Biochemist: What surface does this nanobody cover? The target is a Fusarium protein, or one domain of it, listed as "Chromosome 4, complete genome".

Target: MPPRVPTEEDFSPLKSTLPHTLHFPDPPESTTTFLILFHGLGDHDVPYAGFAKNLNLPGVLGISVRGTSVLPAALMGTDVPGYHFGDDLTVDPNTGDIADDSGFEKARKLVMEKLITEVLIEKCGWEMRDIMFFGFGQGGSLALGLAAALDTTSRVTDVTEGENTTAAGNKTFKGLISLGGPLPQSMVSTVTNRRKSRTSVLVCQLDEDAVDAVKQEFDDVKVVQWKRRQLSMPIDRDEVLPLMQFFADKLRNEF

Starting nanobody: AVQLQASGGGFVQPGGSLRLSCAASGFTFSIFSMGWFRQAPGKEREFVSAIFWYAGTTYYADSVKGRFTISRDNSKNTVYLQMNSLRAEDTATYYCAALPPFQTRWRADGYWGQGTQVTVSS

Modelled complex:
Amino acid sequence: MPPRVPTEEDFSPLKSTLPHTLHFPDPPESTTTFLILFHGLGDHDVPYAGFAKNLNLPGVLGISVRGTSVLPAALMGTDVPGYHFGDDLTVDPNTGDIADDSGFEKARKLVMEKLITEVLIEKCGWEMRDIMFFGFGQGGSLALGLAAALDTTSRVTDVTEGENTTAAGNKTFKGLISLGGPLPQSMVSTVTNRRKSRTSVLVCQLDEDAVDAVKQEFDDVKVVQWKRRQLSMPIDRDEVLPLMQFFADKLRNEF
Amino acid sequence: AVQLQASGGGFVQPGGSLRLSCAASGFTFSIFSMGWFRQAPGKEREFVSAIFWYAGTTYYADSVKGRFTISRDNSKNTVYLQMNSLRAEDTATYYCAALPPFQTRWRADGYWGQGTQVTVSS
């Protein structure tokens, strides 16, 4: 079935279950690729739709997803709630850090089943190779986990027969960026014979151990470190440029 | 400028109690998470307790659970650590730290007080 450009109405079934903010390319009919954006802990979807708008990638429909768990505004004295993508919010007792991976099952199910499979693929005729991710912090972890789980799940039953499927090309995403989010081990298969994911990955502001973990699960990994160590969204041209170049390269390789 | 001033340390016998305070200024206290860390001579700094901006949720290292209690008073911009049933191994310099909203890691280049000494000895 040939793909068609989604409209706002195509996403309307998700308004209550997976709230989001859209950014259409101009004109919307130029849509050839989807960028799904995941914010960091305690943030929300609107600013990340703004980030997609500022990237201004040709033919890219931005889908900024709101975190599947709520941090109520009233409890912290803010005017608006914050959100996160974890199944829980836990703290590592050895470091005091908020855990990078408290499970992502709720977010995985809603993003993979409701947004990607039901809306983009089944309703509108697109493929996973038409989809890119951007994630900050735990949102980056979610993006990595979605890509790592994709190939492993579909190949488990075929591993013992010597994999030779030519249709496996639909089992990669176009690419993803994780800014500060390590690979969540809860989303990695324990199968010892597993192939690495062929999804192209850029990781930014990850330490060496976290980079090594990504390289164990992905064939194509680019690594970026900014001069400053503070974890945040990019603040200047030098920090943004490698991210834009990565996405632009993925868009040009579409033949 | 962010300032964190820890106080309340001292000498105490095993089984005794102390209450540490950390007065904060230069930021909106109620939306920051606050933590206590400690460092004994020759050891790495280790996590003791945190109270997160989200719902005042509290966490403790296993070595202090049930003995230490973290609390905060947003009207005084102060975080406290009540330390009960103190042991010789609790001897250390105790540091308070502040974690900005949306941050998840207590980084070395973050916001730290200069510390207060706790000595537990007979």

Structural biologist: Mostly loops, mixing hydrophobic side chains, exposed backbone and aspartates, which the binder meets chiefly through CDR2 and CDR3. However plausible, these structures and binding effects are computed, not measured. Numbering is sequential along each chain, with no antibody scheme, and each round starts from the best design so far, the template.

Biochemist: What does Trp53→Val do in CDR2?

Structural biologist: The tryptophan rests against target Leu71 and Met76. The replacement ranks better and becomes the template. Valine only grazes target Ala74 and Leu75, but binder Tyr54 gains contact with target Gly42, so a smaller neighbor may let it settle.

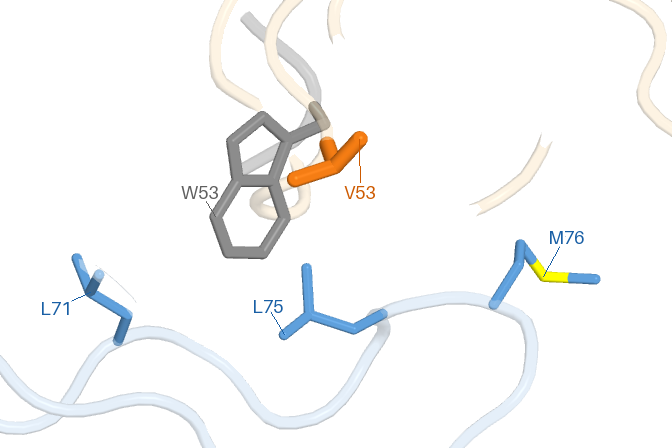
Trp53→Val, with the old side chain gray, the new one orange, and target Leu71, Leu75 and Met76 blue. Each close-up shows one of several predicted models, with close polar atoms joined by dashes; a bond that most other predictions lack is treated as absent in the text.

Biochemist: And Tyr54→Gly next door?

Structural biologist: Tyr54 hydrogen-bonds to the target's Leu41 backbone and touches Gly42 and Leu71. Predicted affinity is far lower, so tyrosine stays. Glycine just brushes target Leu71 and Leu75, probably leaving space that binder Val53 cannot fill.

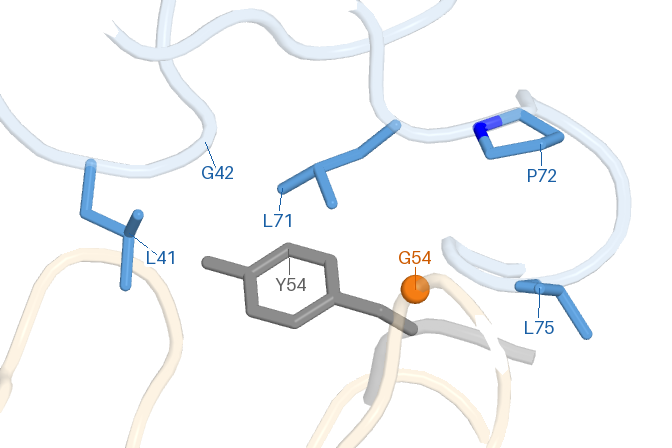
Tyr54→Gly beside target Leu41, Gly42, Leu71 and Leu75.

Biochemist: What about Val53→Lys?

Structural biologist: Valine lightly touches target Ala74 and Leu75. The lysine variant ranks worse and is dropped. It reaches target Met76, but binder Tyr54 loses its Gly42 contact; a long, charged side chain may suit this hydrophobic patch poorly.

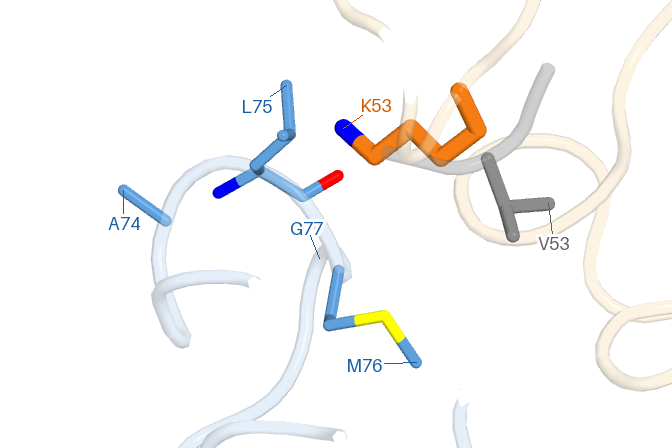
Val53→Lys near target Ala74, Leu75 and Met76.

Biochemist: How does Ala108→Glu fare in CDR3?

Structural biologist: Alanine has no consistent target contact. Predicted affinity is about the same, and the template stands. Glutamate sits near the target's similarly charged Asp97. Binder Asp109 loses its salt bridge to target Arg229, while binder Arg107 escapes repulsion from that arginine, so the effects may cancel.

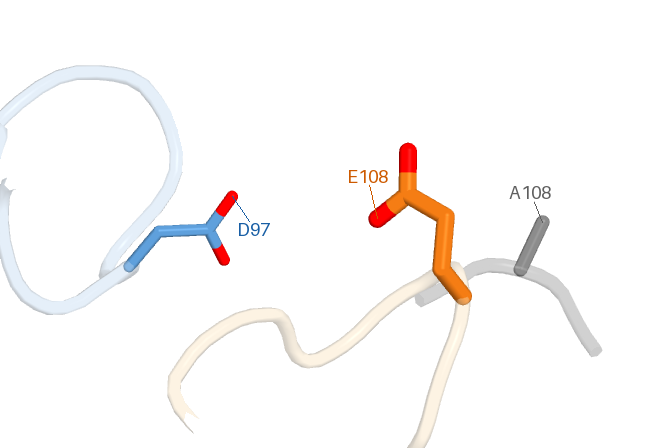
Ala108→Glu near target Asp97, with the old binder overlaid on the new pose.

Biochemist: And Asp109→Tyr?

Structural biologist: Aspartate makes that salt bridge with target Arg229. Tyrosine is predicted to diminish binding and is not kept. It lies against target Leu231 instead, where a bulky hydrophobic group may be a poor substitute for a small polar one.

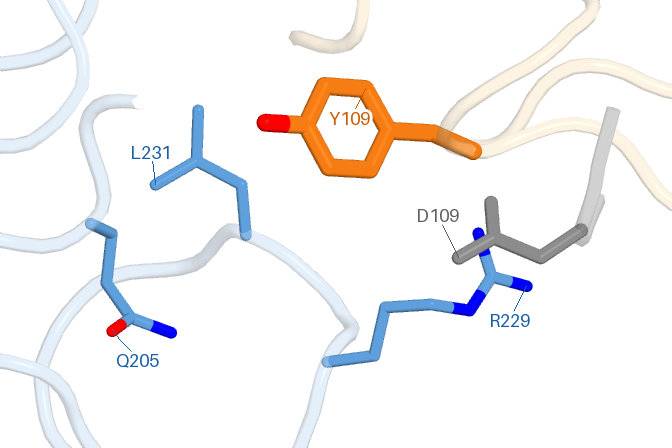
Asp109→Tyr near target Arg229 and Leu231, with the old binder overlaid on the new pose.

Biochemist: What happens with Ser30→Arg in CDR1?

Structural biologist: Serine touches target Met76. The variant ranks about level, so serine remains. Arginine hydrogen-bonds to the target's Gly77 backbone, while both the attraction and the repulsion at target Arg229 disappear, apparently an even trade.

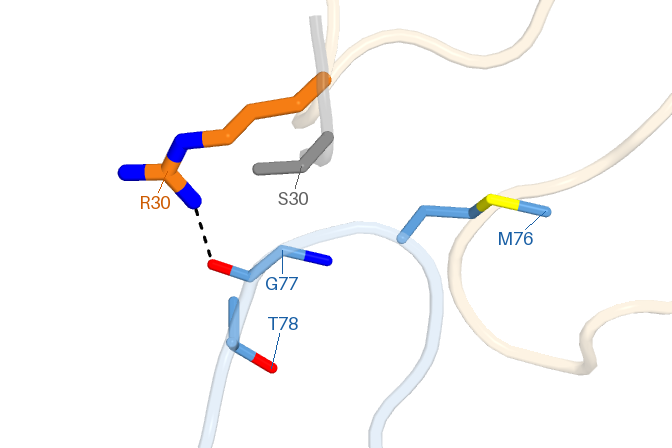
Ser30→Arg beside target Met76, Gly77 and Thr78.

Biochemist: Suppose Val53→Trp, Pro100→Leu, Phe102→Gly and Asp109→Gly come together?

Structural biologist: Val53 skims target Ala74 and Leu75. In CDR3, Pro100 has no lasting contact, Phe102 covers target Gly42 and Asp43, and Asp109 pairs with Arg229. The combination is predicted to bind far more weakly and is discarded.

Trp53 meets target Leu71 and Met76, Leu100 stays unengaged, Gly102 forms a backbone hydrogen bond with target Leu41, and Gly109 hardly reaches target Gln230. Binder Tyr54 trades target Gly42 and Leu71 for Leu89. Losing the phenylalanine ring plausibly hurts, but no replacement can be singled out.

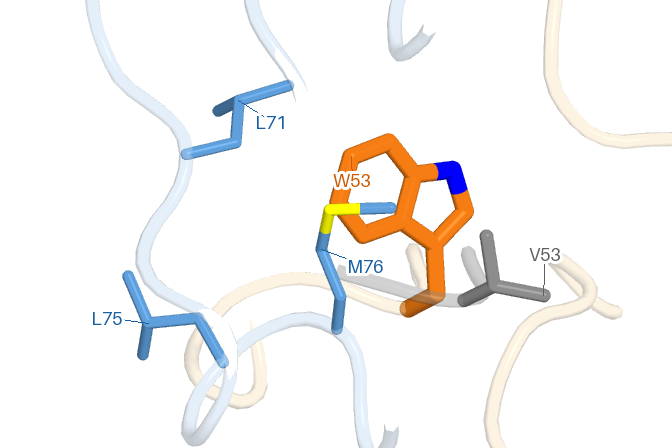
Val53→Trp with target Leu71, Leu75 and Met76.

Biochemist: What does Gln103→Thr do in CDR3?

Structural biologist: Glutamine leans on target Leu231 and hydrogen-bonds to its backbone. Threonine is predicted to boost binding, and joins Val53 in the template. It scarcely touches Leu231, and both charge interactions with target Arg229 vanish. These contacts don't explain the gain.

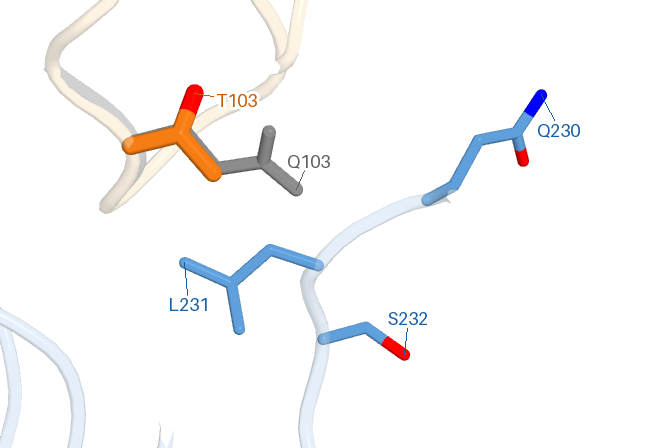
Gln103→Thr beside target Gln230, Leu231 and Ser232.

Biochemist: And Val53→Trp alone on this template?

Structural biologist: Valine here just grazes target Ala74. Tryptophan ranks worse, so valine stays. The ring contacts target Gly42 and Met76, while binder Tyr54 exchanges target Leu41 for Leu89. Despite added contacts elsewhere, the adjacent aromatics may compete for room.

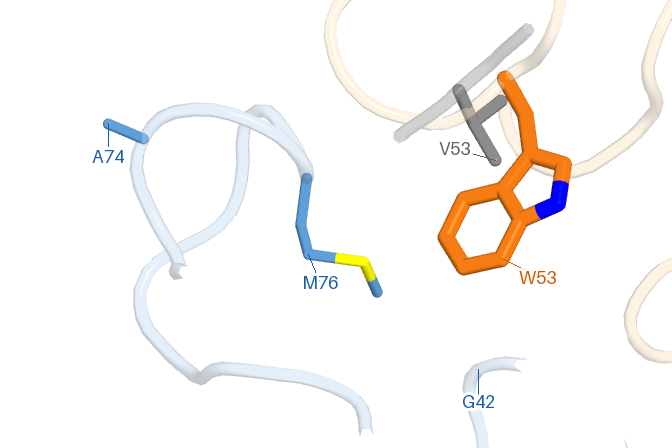
Val53→Trp near target Gly42, Ala74 and Met76.

Biochemist: How about Val53→Trp, Tyr54→Gly, Thr57→Ile and Asp109→Asn together?

Structural biologist: Beforehand, Val53 brushes target Ala74, Tyr54 sits against Leu41 and Leu71, Thr57 in CDR2 has no steady partner, and Asp109 rests on target Leu231. This variant is predicted to bind more tightly, and all four replacements enter the template.

The pose shifts. Trp53 nestles among target Leu41, Leu71, Leu75, Met76, Leu89 and Ile98, and Gly54 makes a backbone hydrogen bond with Met76. Binder Ile57 and Ala55 meet target Leu75, while Asn109 keeps the Leu231 contact. Binder Phe102 and Thr103 add target Gly40 and Phe136, respectively.

Trp53 and Gly54 each rank worse alone on earlier templates, which suggests that glycine makes room and tryptophan fills it. The other two replacements may also contribute.

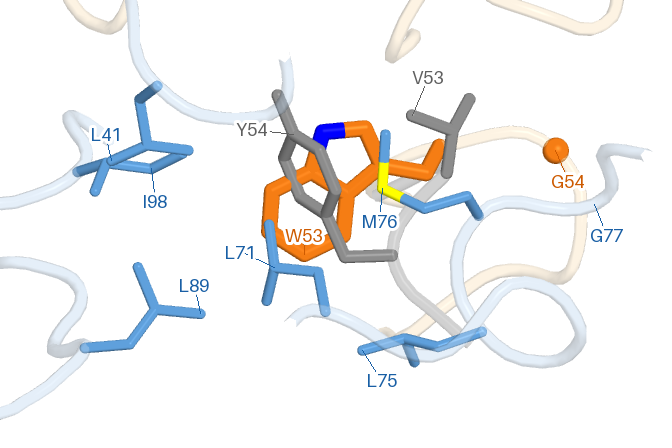
Val53→Trp and Tyr54→Gly among target Leu41, Leu71, Leu75, Met76, Leu89 and Ile98.

Biochemist: What follows from Asn109→Leu?

Structural biologist: Asparagine lies against target Leu231. Leucine is predicted to destabilize the complex, so asparagine is retained. Leucine touches the same residue, but binder Thr103 loses target Phe136. As with tyrosine here, hydrophobic bulk seems unhelpful, perhaps by disturbing CDR3.

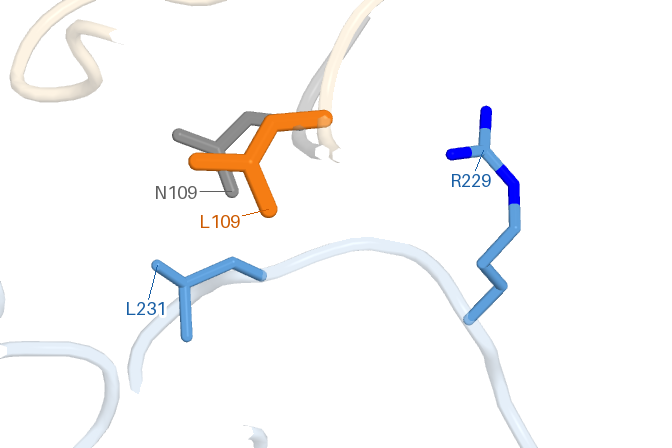
Asn109→Leu near target Arg229 and Leu231.

Biochemist: And Trp53→Asp, Phe102→Arg, Thr104→Phe and Trp106→Asn in one round?

Structural biologist: Trp53 occupies the hydrophobic patch, and Phe102 covers target Gly40, Gly42, Asp43 and Phe136. Further along CDR3, Thr104 touches target Leu41 and Ile98, hydrogen-bonding to Asp100 and the Ile98 backbone. Trp106 contacts and hydrogen-bonds to target Gly96 and Asp97.

The variant ranks far worse, leaving the template unchanged. No reliable pose emerges, so new contacts are unknown. Swapping three aromatics for charged or polar residues probably removes much of the packing.

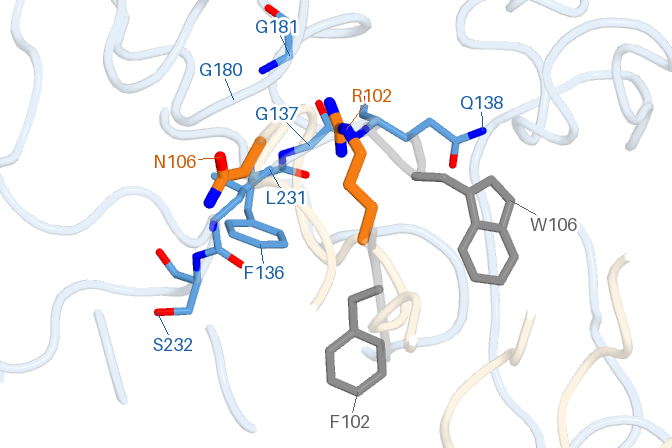
Phe102→Arg and Trp106→Asn overlaid on the earlier pose, with target Phe136, Gly180 and Leu231.

Biochemist: What about Thr104→His by itself?

Structural biologist: Threonine has those contacts with target Leu41, Ile98 and Asp100. With histidine, predicted affinity is lower, so threonine stays. Histidine preserves the hydrogen bonds and presses against Ile98 and Asp100, but loses Leu41. Threonine's compact branched shape likely fits there better.

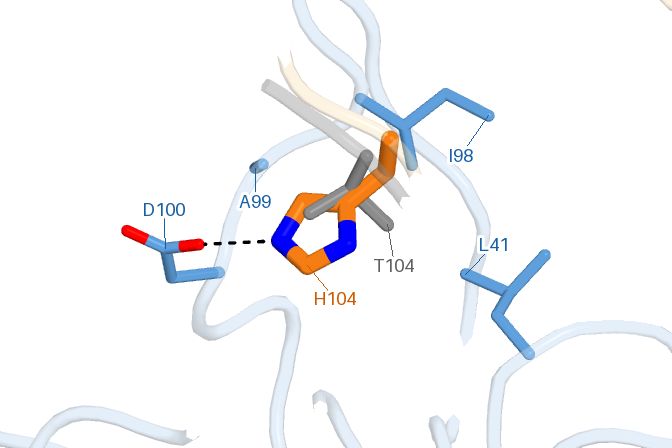
Thr104→His beside target Leu41, Ile98 and Asp100.

Biochemist: And Gly54→Asn, Ile57→Thr, Thr103→Gln and Trp106→Phe together?

Structural biologist: Gly54 bonds to the target's Met76 backbone, Ile57 touches target Leu75, Thr103 meets Phe136 and Leu231, and Trp106 holds Gly96 and Asp97. The set is predicted to diminish binding greatly and is not adopted.

Asn54 hydrogen-bonds to the target backbone at Ala74 and Leu75, Thr57 only skims Leu75, and Gln103 regains its bond to Leu231. Phe106, lacking tryptophan's ring NH, loses the hydrogen bond to Gly96. Binder Thr104 and Arg105 also lose hydrogen bonds to target Asp100 and Gly180, respectively. The cost may be spread across both loops.

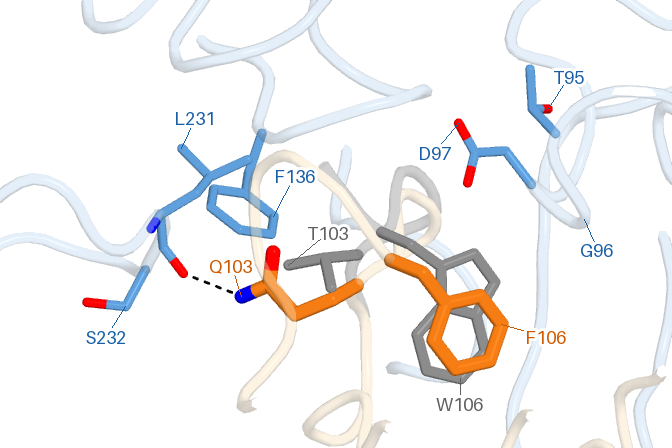
Trp106→Phe and Thr103→Gln with target Gly96, Asp97, Phe136 and Leu231.

Biochemist: Which design ranks best overall?

Structural biologist: The one carrying Tyr54→Gly, Thr57→Ile, Gln103→Thr and Asp109→Asn, with Trp53 as at the outset. It ranks far better than the start, and its predicted interface is confident.

Its sequence: AVQLQASGGGFVQPGGSLRLSCAASGFTFSIFSMGWFRQAPGKEREFVSAIFWGAGITYYADSVKGRFTISRDNSKNTVYLQMNSLRAEDTATYYCAALPPFTTRWRANGYWGQGTQVTVSS

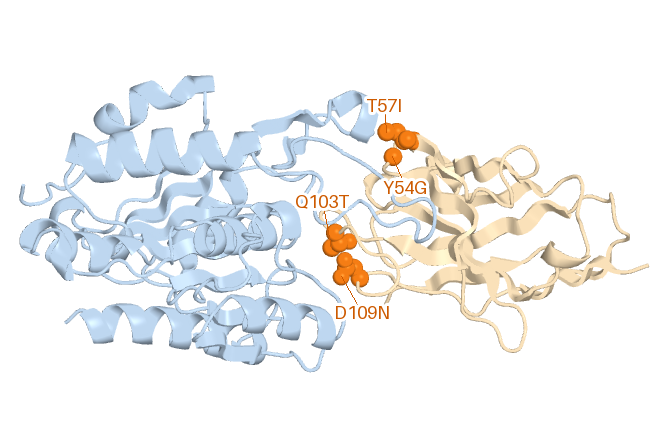
The whole complex, target pale blue and binder pale orange, with side chains that differ from the start as orange spheres.

Biochemist: So what does this target want from a binder?

Structural biologist: In CDR2, the predictions favor one large aromatic at the target's leucine-rich patch, best as Trp53 beside Gly54, with hydrophobic Ile57 against target Leu75. Binder Phe47, Phe52 and Tyr59 supply aromatic contacts along the target loop from Val91 to Ile98, though no round varies them.

In CDR3, they favor aromatic Phe102, compact threonines at 103 and 104, Trp106 bonding to the target backbone, and a small polar residue at 109. Support for Phe102 and Trp106 comes only from contacts and combined replacements. The salt bridge to target Arg229 appears dispensable.

They disfavor charge at binder position 53, large rings at both 53 and 54 or small residues at both, a ring at 104, and hydrophobic bulk at 109.